User: I have a nanobody designed against a C_GCAxxG_C_C family protein. How does it sit on the target?

Target: MSDTTSKRVEEALNKHAKGYNCAQSVSCAFCDKTGIEEETMFRFTEGMGLGMGGMEGTCGAISAAAVLSGLKNSSARLDKPDSKRSSHEASKKCLSEFKEQNKSVICKDLKGIETGTVLRSCNDCIADAVRIIDHELFGEE

Starting design: DVQLVESGGGLVQPGGSLRLSCAASESDLSIFEIAWYRQGPGEQRELVAVILDTGTPLYADSVKGRFTISRDNAKNMVYLLMSNLRPEDTAVYYCNRLSNGPWGQGTQVTVSS

Here is the predicted structure of the unmutated complex.
């Protein structure tokens, strides 16, 4: 893991400790890569946390990869959209790696709601997501 | 992060009830998802119940219908009401953020005749 990636993991975890949700923690840690102001990113990703509010949806930490894939890959051609495949492929790759590592991408599964068995802690999910995103979207080793 | 203190454990007969309390002195619990966990002898810590910031409770299958998690935001407290207790509920009980902050000392619950 590169020194840059290690620092980004630490930054995301510090935000989470302050009360950012997992989606905000990961997404806001990449603001320097996107040109999006942190306050805007914070508001934008707030509803993604807690498996989209009720733990039934995708883990917010890795859902940040979908947001960041678009921010990195989109041509932003509003009159002739032409970059969806690139964004979908990047997002899919990130989620697939996360799922392979952690056995699920679903918030309640990861936290062990029905089974009692925690598959991955929130902090570990955040760290995993930052590593995957840094490597897959931004070329970090 | 948030330091939490568990209390309310004790010795109880099978079929009995007990209410555990989770307190924080310096943090507002209302903005967090708070979970109760338990760890029996020689076992891994397992999740028992969660109360979401919205007030929605969620339960592990092993305790559904017997345990009730609740919060009192005015008192900055989270509770676990355990009813119809069984010997297999014997464990040290911990509360924590669902995201897992520092673990407290826990509170021992022993269900024995």
């Amino acid at each position: 893991m590169s020194d840059t990636t290690s620092k980004r993991v630490e930054e995301a975890l510090n935000k989470h400790a302050k009360g950012y949700n997992c989606a905000q923690s990961v997404s806001c840690a990449f603001c320097d890569k996107t040109g999006i102001e942190e306050e805007t990113m914070f508001r934008f990703t707030e509803g993604m946390g807690l498996g989209m509010g009720g733990m039934e949806g995708t883990c917010g930490a890795i859902s940040a990869a979908a947001v960041l894939s678009g921010l990195k890959n989109s041509s932003a051609r509003l009159d002739k959209p032409d970059s969806k495949r690139s964004s979908h492929e990047a997002s899919k790759k990130c989620l697939s790696e996360f799922k392979e590592q952690n056995k699920s991408v679903i918030c309640k599964d990861l936290k062990g709601i029905e089974t009692g068995t925690v598959l991955r802690s929130c902090n570990d999910c955040i760290a995993d997501a930052v590593r995957i995103i840094d490597h897959e979207l931004f070329g970090e080793e | 992060d948030v330091q939490l203190v568990e209390s309310g454990g004790g010795l109880v007969q099978p079929g009995g009830s007990l209410r555990l309390s989770c307190a924080a002195s310096e943090s507002d619990l209302s903005i967090f998802e708070i979970a109760w966990y338990r760890q029996g002898p020689g076992e891994q810590r397992e999740l028992v119940a969660v109360i979401l910031d919205t007030g929605t409770p969620l339960y592990a299958d092993s305790v559904k219908g017997r345990f009730t998690i609740s919060r009192d935001n005015a008192k900055n407290m989270v509770y676990l009401l355990m009813s119809n207790l069984r010997p297999e509920d014997t464990a040290v009980y911990y509360c924590n953020r669902l995201s897992n902050g520092p673990w407290g000392q826990g509170t021992q619950v022993t269900v024995s005749s």

Advisor: Numbering runs sequentially along each chain, without an antibody scheme. The binder's Glu33 and Leu52 rest on target Leu50, while Leu52, Leu58 and Leu98 meet target Met55. Binder Leu47, Val50 and Leu58 surround target Ile113, and framework residues Leu47 and Asp61 form backbone hydrogen bonds with target Gly116 and Glu114, respectively. All structures and binding changes here are computed, not measured.

User: In the binder's CDR3, Ser99 lies against target Cys122, and Asn100 grazes target Ser121 and Asn123. Would serine 99 to threonine with asparagine 100 to aspartate compromise the hold?

Advisor: Unlikely; the predicted hold tightens greatly, making this the best design so far. Thr99 packs against target Asn123, and binder Leu98 gains contact with target Lys111 and a backbone hydrogen bond to Cys122. Asp100 sits near the like-charged target Asp124, so threonine seating the loop seems the likelier benefit, though the replacements are not separated.

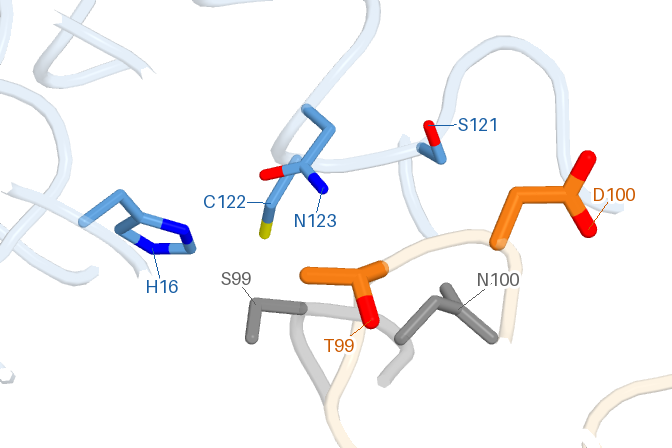
Serine 99 to threonine and asparagine 100 to aspartate near target Ser121, Cys122 and Asn123, with old side chains gray, new ones orange and target residues blue. Each close-up shows one of several predicted models, with close polar atoms joined by dashes; some don't hold up in repeat predictions, and the text doesn't count them.

User: Thr56 in CDR2 has no steady contact, while Thr99 touches target Asn123. Does threonine 56 to glycine with threonine 99 to glycine make the binder stick better?

Advisor: No, predicted binding is much worse. Gly56 stays unengaged and Gly99 only brushes target Ser121. Binder Asp100 picks up target Cys122 and Asn123, but Leu98 loses target Lys111. The glycines may loosen their loops.

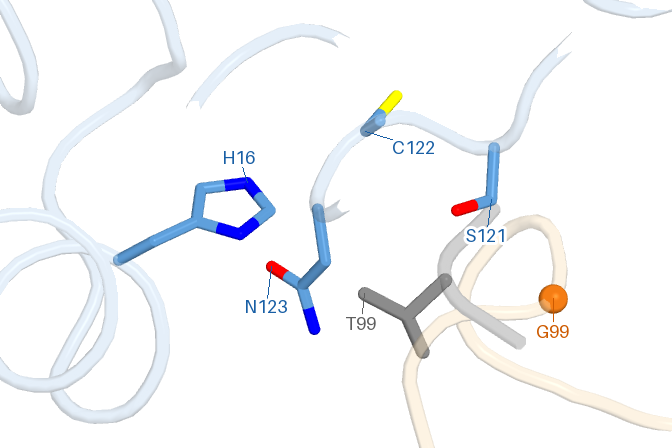
Threonine 99 to glycine beside target Ser121, Cys122 and Asn123.

User: Binder Tyr59 skims target Ile113, and Arg97 hydrogen-bonds to the side chain and backbone of target His16. Does tyrosine 59 to tryptophan with arginine 97 to tyrosine weaken binding?

Advisor: Yes, sharply, in the prediction. Trp59 remains marginal, Tyr97 finds no steady partner, and binder Leu98 loses target Cys122. A rigid ring probably cannot reproduce arginine's reach and hydrogen bonds.

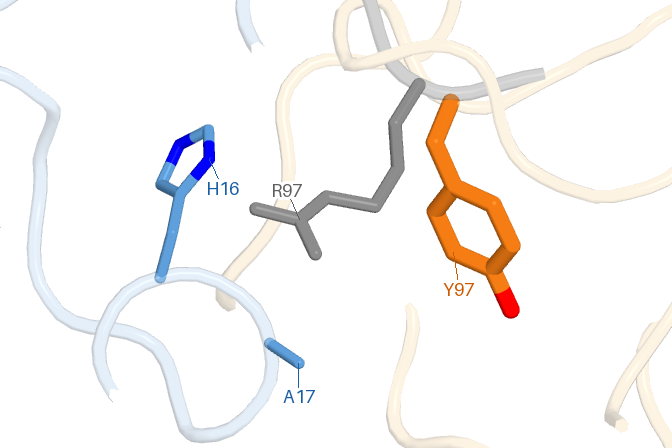
Arginine 97 to tyrosine near target His16 and Ala17.

User: Binder Leu98 touches target Met55, Lys111 and Cys122. Does leucine 98 to alanine, with tyrosine 59 to phenylalanine at the interface's edge, weaken or strengthen the grip?

Advisor: It is predicted to weaken it greatly. No reliable binding arrangement emerges, so there are no new contacts to read. Losing leucine's hydrophobic bulk is a plausible cause.

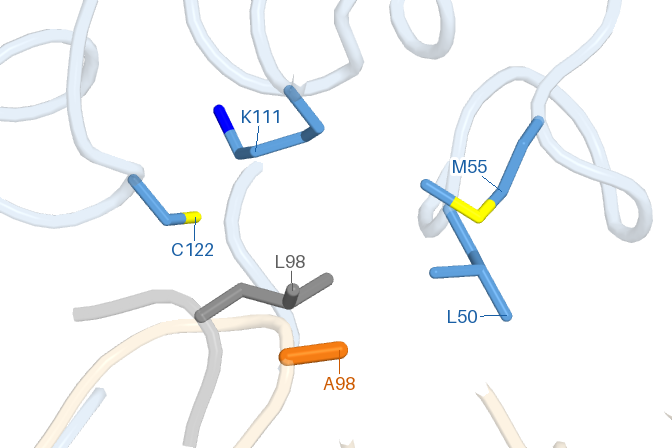
Leucine 98 to alanine among target Leu50, Met55, Lys111 and Cys122.

User: Phe32 in CDR1 rests on target Gly19. Would phenylalanine 32 to methionine, with leucine 98 to glycine at that Cys122 contact, compromise the hold?

Advisor: Yes, the predicted hold suffers badly, and the binder's placement is again uncertain. Glycine removes leucine's packing, and methionine lacks a flat face to lay on the target backbone. Either could matter.

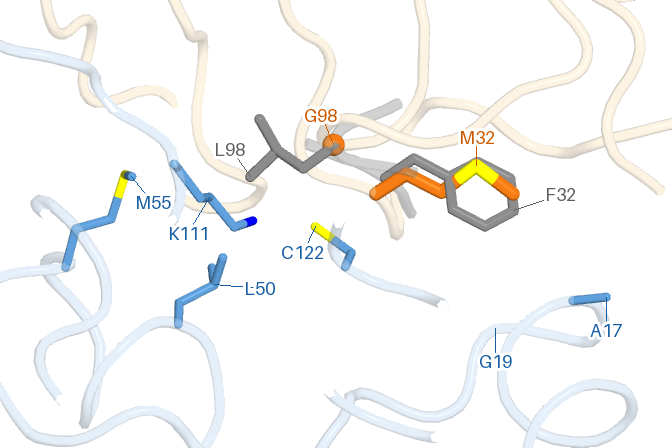
Phenylalanine 32 to methionine and leucine 98 to glycine, with target Gly19, Met55, Lys111 and Cys122.

User: Binder Glu33 touches target Leu50, and Arg97 holds target His16. Does glutamate 33 to threonine with arginine 97 to valine improve binding?

Advisor: No, computed binding falls steeply. Thr33 still touches target Leu50, but Val97 has no steady contact. Binder Thr99 shifts from target Asn123 to His16, and Leu98 leaves target Cys122, suggesting that arginine helps position the whole loop.

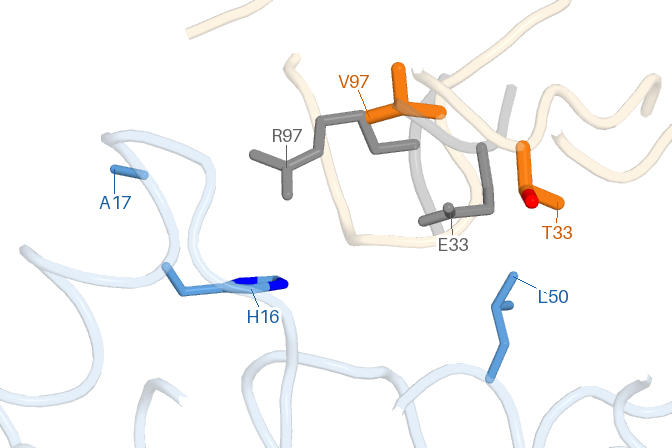
Glutamate 33 to threonine and arginine 97 to valine, with target His16, Ala17 and Leu50.

User: Binder Asp53 grazes target Leu50, and Asp100 lies near target Asp124. Does aspartate 53 to histidine with aspartate 100 to glycine weaken binding?

Advisor: No, it is predicted to strengthen it, and both replacements join the best design so far. His53 and Gly100 make only glancing contact. Binder Thr99 gains a hydrogen bond to target Ser121 through backbone, although Leu52 loses target Gly54. Relief of charge repulsion may explain the gain, but histidine's share is unknown.

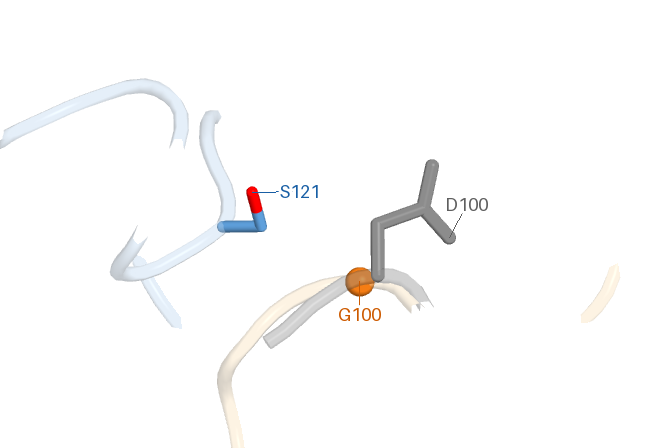
Aspartate 100 to glycine beside target Ser121.

User: Binder Leu58 packs against target Met55 and Ile113, while Thr99 engages target Ser121 and Asn123. Does leucine 58 to lysine with threonine 99 to serine weaken or strengthen the grip?

Advisor: The modelled grip is far weaker. Lys58 keeps the packing and adds a hydrogen bond to the backbone of target Gly54. However, Ser99 returns to target Cys122, displacing Leu98's contact there. This resembles the starting design, hinting that threonine's methyl group matters.

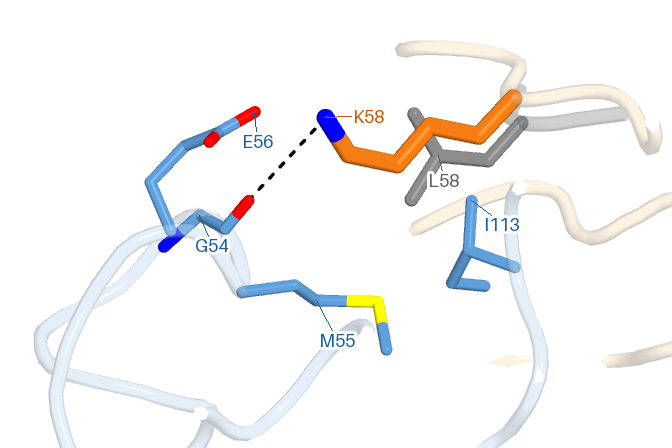
Leucine 58 to lysine near target Gly54, Met55, Glu56 and Ile113.

User: Binder Phe32 covers target Gly19, and Tyr59 now skims target Glu114. Would phenylalanine 32 to methionine with tyrosine 59 to valine compromise the hold?

Advisor: Yes, severely, by prediction. Met32 has no steady contact and Val59 only brushes target Ile113. Binder Arg97 and Leu98 lose their hydrogen bonds to the target backbone, and Asp61 sits near the like-charged target Glu114. The ring at 32 may help steady the wider interface.

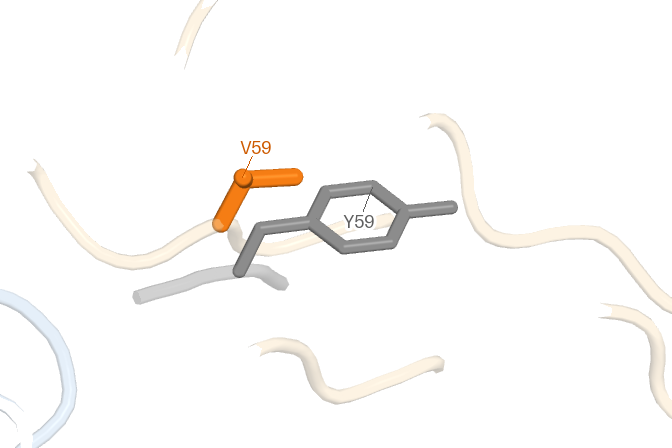
Tyrosine 59 to valine, with no target residue close enough to be drawn.

User: Besides binder Phe32 on target Gly19, Leu98 lies against target Lys111 and Cys122. Does phenylalanine 32 to valine with leucine 98 to tyrosine make the binder stick better?

Advisor: No, predicted binding is far poorer, with no dependable placement. Valine may be too short and tyrosine too bulky, but their effects cannot be separated.

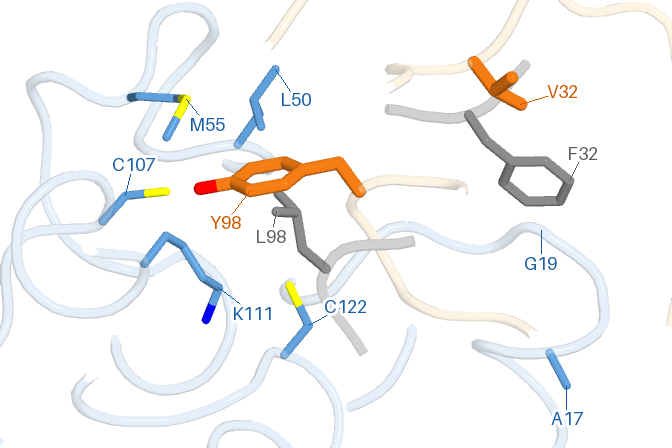
Phenylalanine 32 to valine and leucine 98 to tyrosine, with target Gly19, Met55, Lys111 and Cys122.

User: Binder Leu58 contacts target Met55 and Ile113, and Tyr59 grazes target Glu114. Does leucine 58 to asparagine with tyrosine 59 to alanine weaken binding?

Advisor: No, computed binding improves, so this mutant becomes the best design so far. Asn58 trades the packing for a hydrogen bond to the backbone of target Ile113, which Ala59 just brushes. A short amide seems well matched to that backbone, though removing tyrosine could also help.

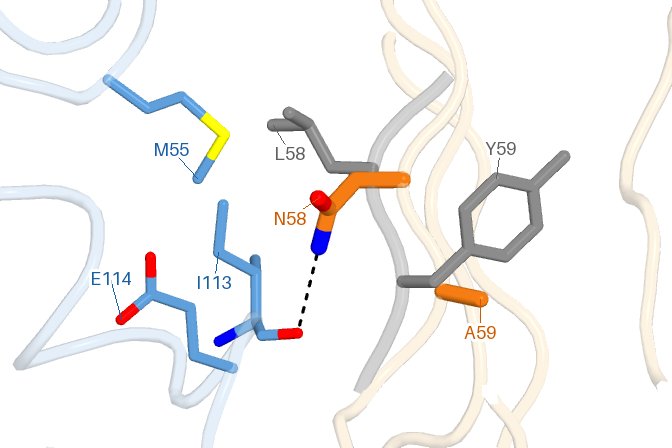
Leucine 58 to asparagine and tyrosine 59 to alanine near target Met55, Ile113 and Glu114.

User: Binder Glu33 rests on target Leu50, and Asn58 bonds to target Ile113. Does glutamate 33 to tryptophan with asparagine 58 to tyrosine weaken or strengthen the grip?

Advisor: The expected grip weakens greatly, and the binder finds no convincing position. The large rings may crowd the interface.

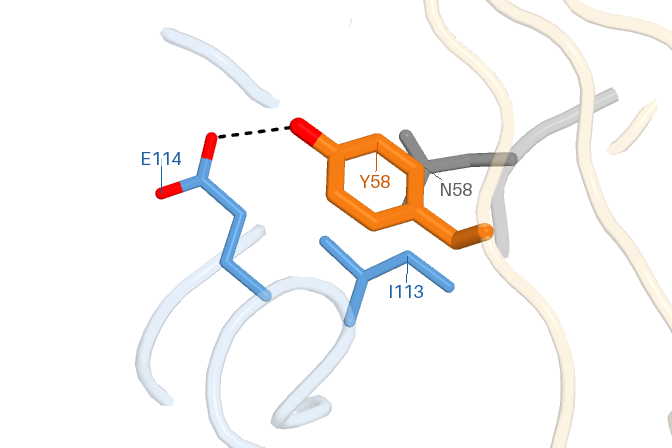
Asparagine 58 to tyrosine beside target Ile113 and Glu114.

User: Would phenylalanine 32 to tryptophan with arginine 97 to proline, at the contacts with target Gly19 and His16, compromise the hold?

Advisor: Yes, the predicted loss is large. Neither new residue makes steady contact. Proline cannot donate hydrogen bonds, and tryptophan's missing contact suggests that being aromatic is not enough at 32.

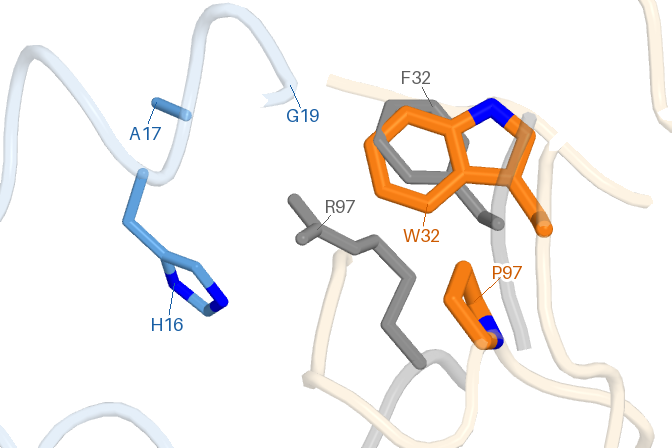
Phenylalanine 32 to tryptophan and arginine 97 to proline near target His16, Ala17 and Gly19.

User: Binder Asn58 bonds to the backbone of target Ile113, and Gly100 skims target Ser121. Does asparagine 58 to aspartate with glycine 100 to isoleucine improve binding?

Advisor: No, modelled binding is much worse, without a trustworthy arrangement. Aspartate loses the amide's hydrogen-bond donor and brings negative charge near target Glu114, while isoleucine may constrain CDR3.

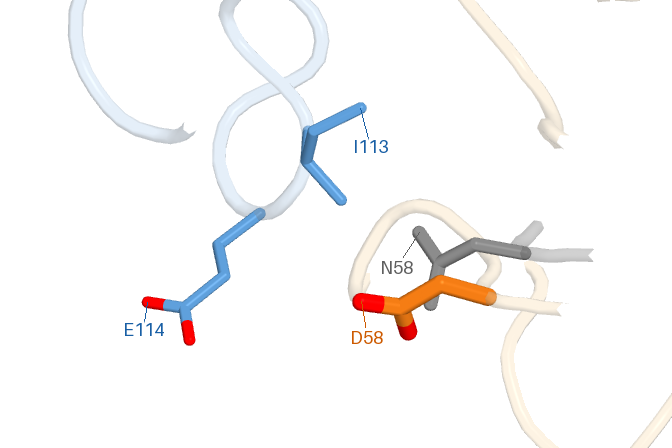
Asparagine 58 to aspartate beside target Ile113 and Glu114.

User: Does asparagine 58 to tyrosine with arginine 97 to isoleucine, at the hydrogen bonds to target Ile113 and His16, weaken binding?

Advisor: Yes, heavily, in the prediction. Tyr58 packs against target Ile113 and bonds to the backbone of Gly54, so a ring can fit. But Ile97 has no steady contact, binder Leu47 loses target Ile113, and Leu98 loses target Cys122. The missing arginine is again a likely contributor.

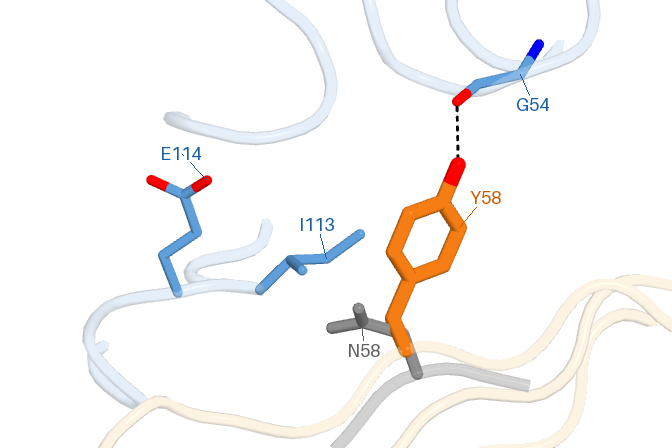
Asparagine 58 to tyrosine near target Gly54, Ile113 and Glu114.

User: Binder Ile31 grazes target Lys18 and Gly19, while Thr99 engages target Ser121 and Asn123. Does isoleucine 31 to valine with threonine 99 to isoleucine weaken or strengthen the grip?

Advisor: The predicted grip weakens, though less drastically than in the other setbacks. Val31 loses that light touch, while Ile99 keeps threonine's contacts, perhaps because it is similarly branched. The contacts do not clearly explain the decline.

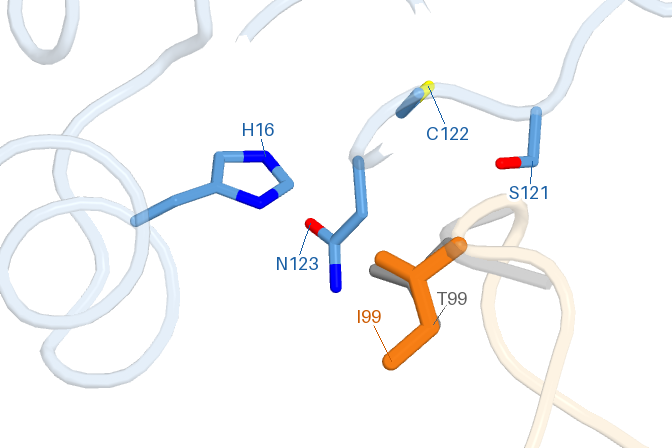
Threonine 99 to isoleucine beside target Ser121, Cys122 and Asn123.

User: Which design is best overall, and what does this target want?

Advisor: The mutant carrying His53, Asn58, Ala59, Thr99 and Gly100 is predicted to bind far better than the start, with a confidently modelled interface.

Final design: DVQLVESGGGLVQPGGSLRLSCAASESDLSIFEIAWYRQGPGEQRELVAVILHTGTPNAADSVKGRFTISRDNAKNMVYLLMSNLRPEDTAVYYCNRLTGGPWGQGTQVTVSS

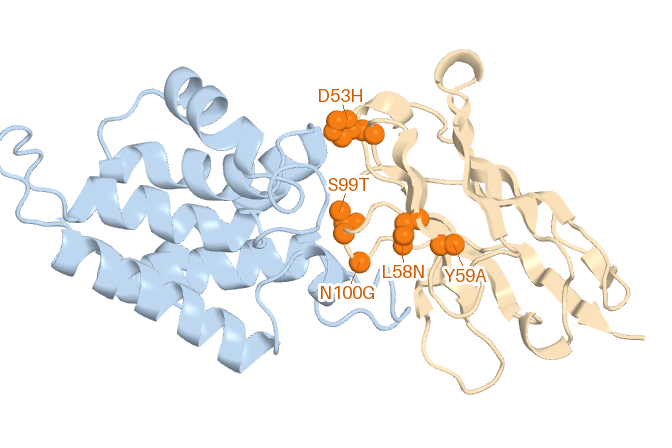
The final complex, with the target pale blue, the binder pale orange and side chains that differ from the start as orange spheres.

The predictions favor a CDR3 with a long hydrogen-bond donor, Arg97, reaching target His16; a medium hydrophobic residue, Leu98, against target Lys111 and Cys122; and small, branched Thr99 at target Ser121 and Asn123, followed by glycine. Elsewhere, they favor Phe32's flat ring on target Gly19 and Asn58's neutral amide at the backbone of target Ile113, with alanine beside it.

Binder Leu47 and Val50 cover target Ile113, Leu52 covers target Leu50 and Met55, and Leu47 and Asp61 supply backbone hydrogen bonds, although these positions are never varied. Glu33 also stays on target Leu50.

The predictions disfavor replacing binder Phe32, Arg97 or Leu98, shrinking Thr99, or putting acidic side chains near target Glu114 and Asp124. Because every mutant pairs replacements, each single-position preference remains an inference.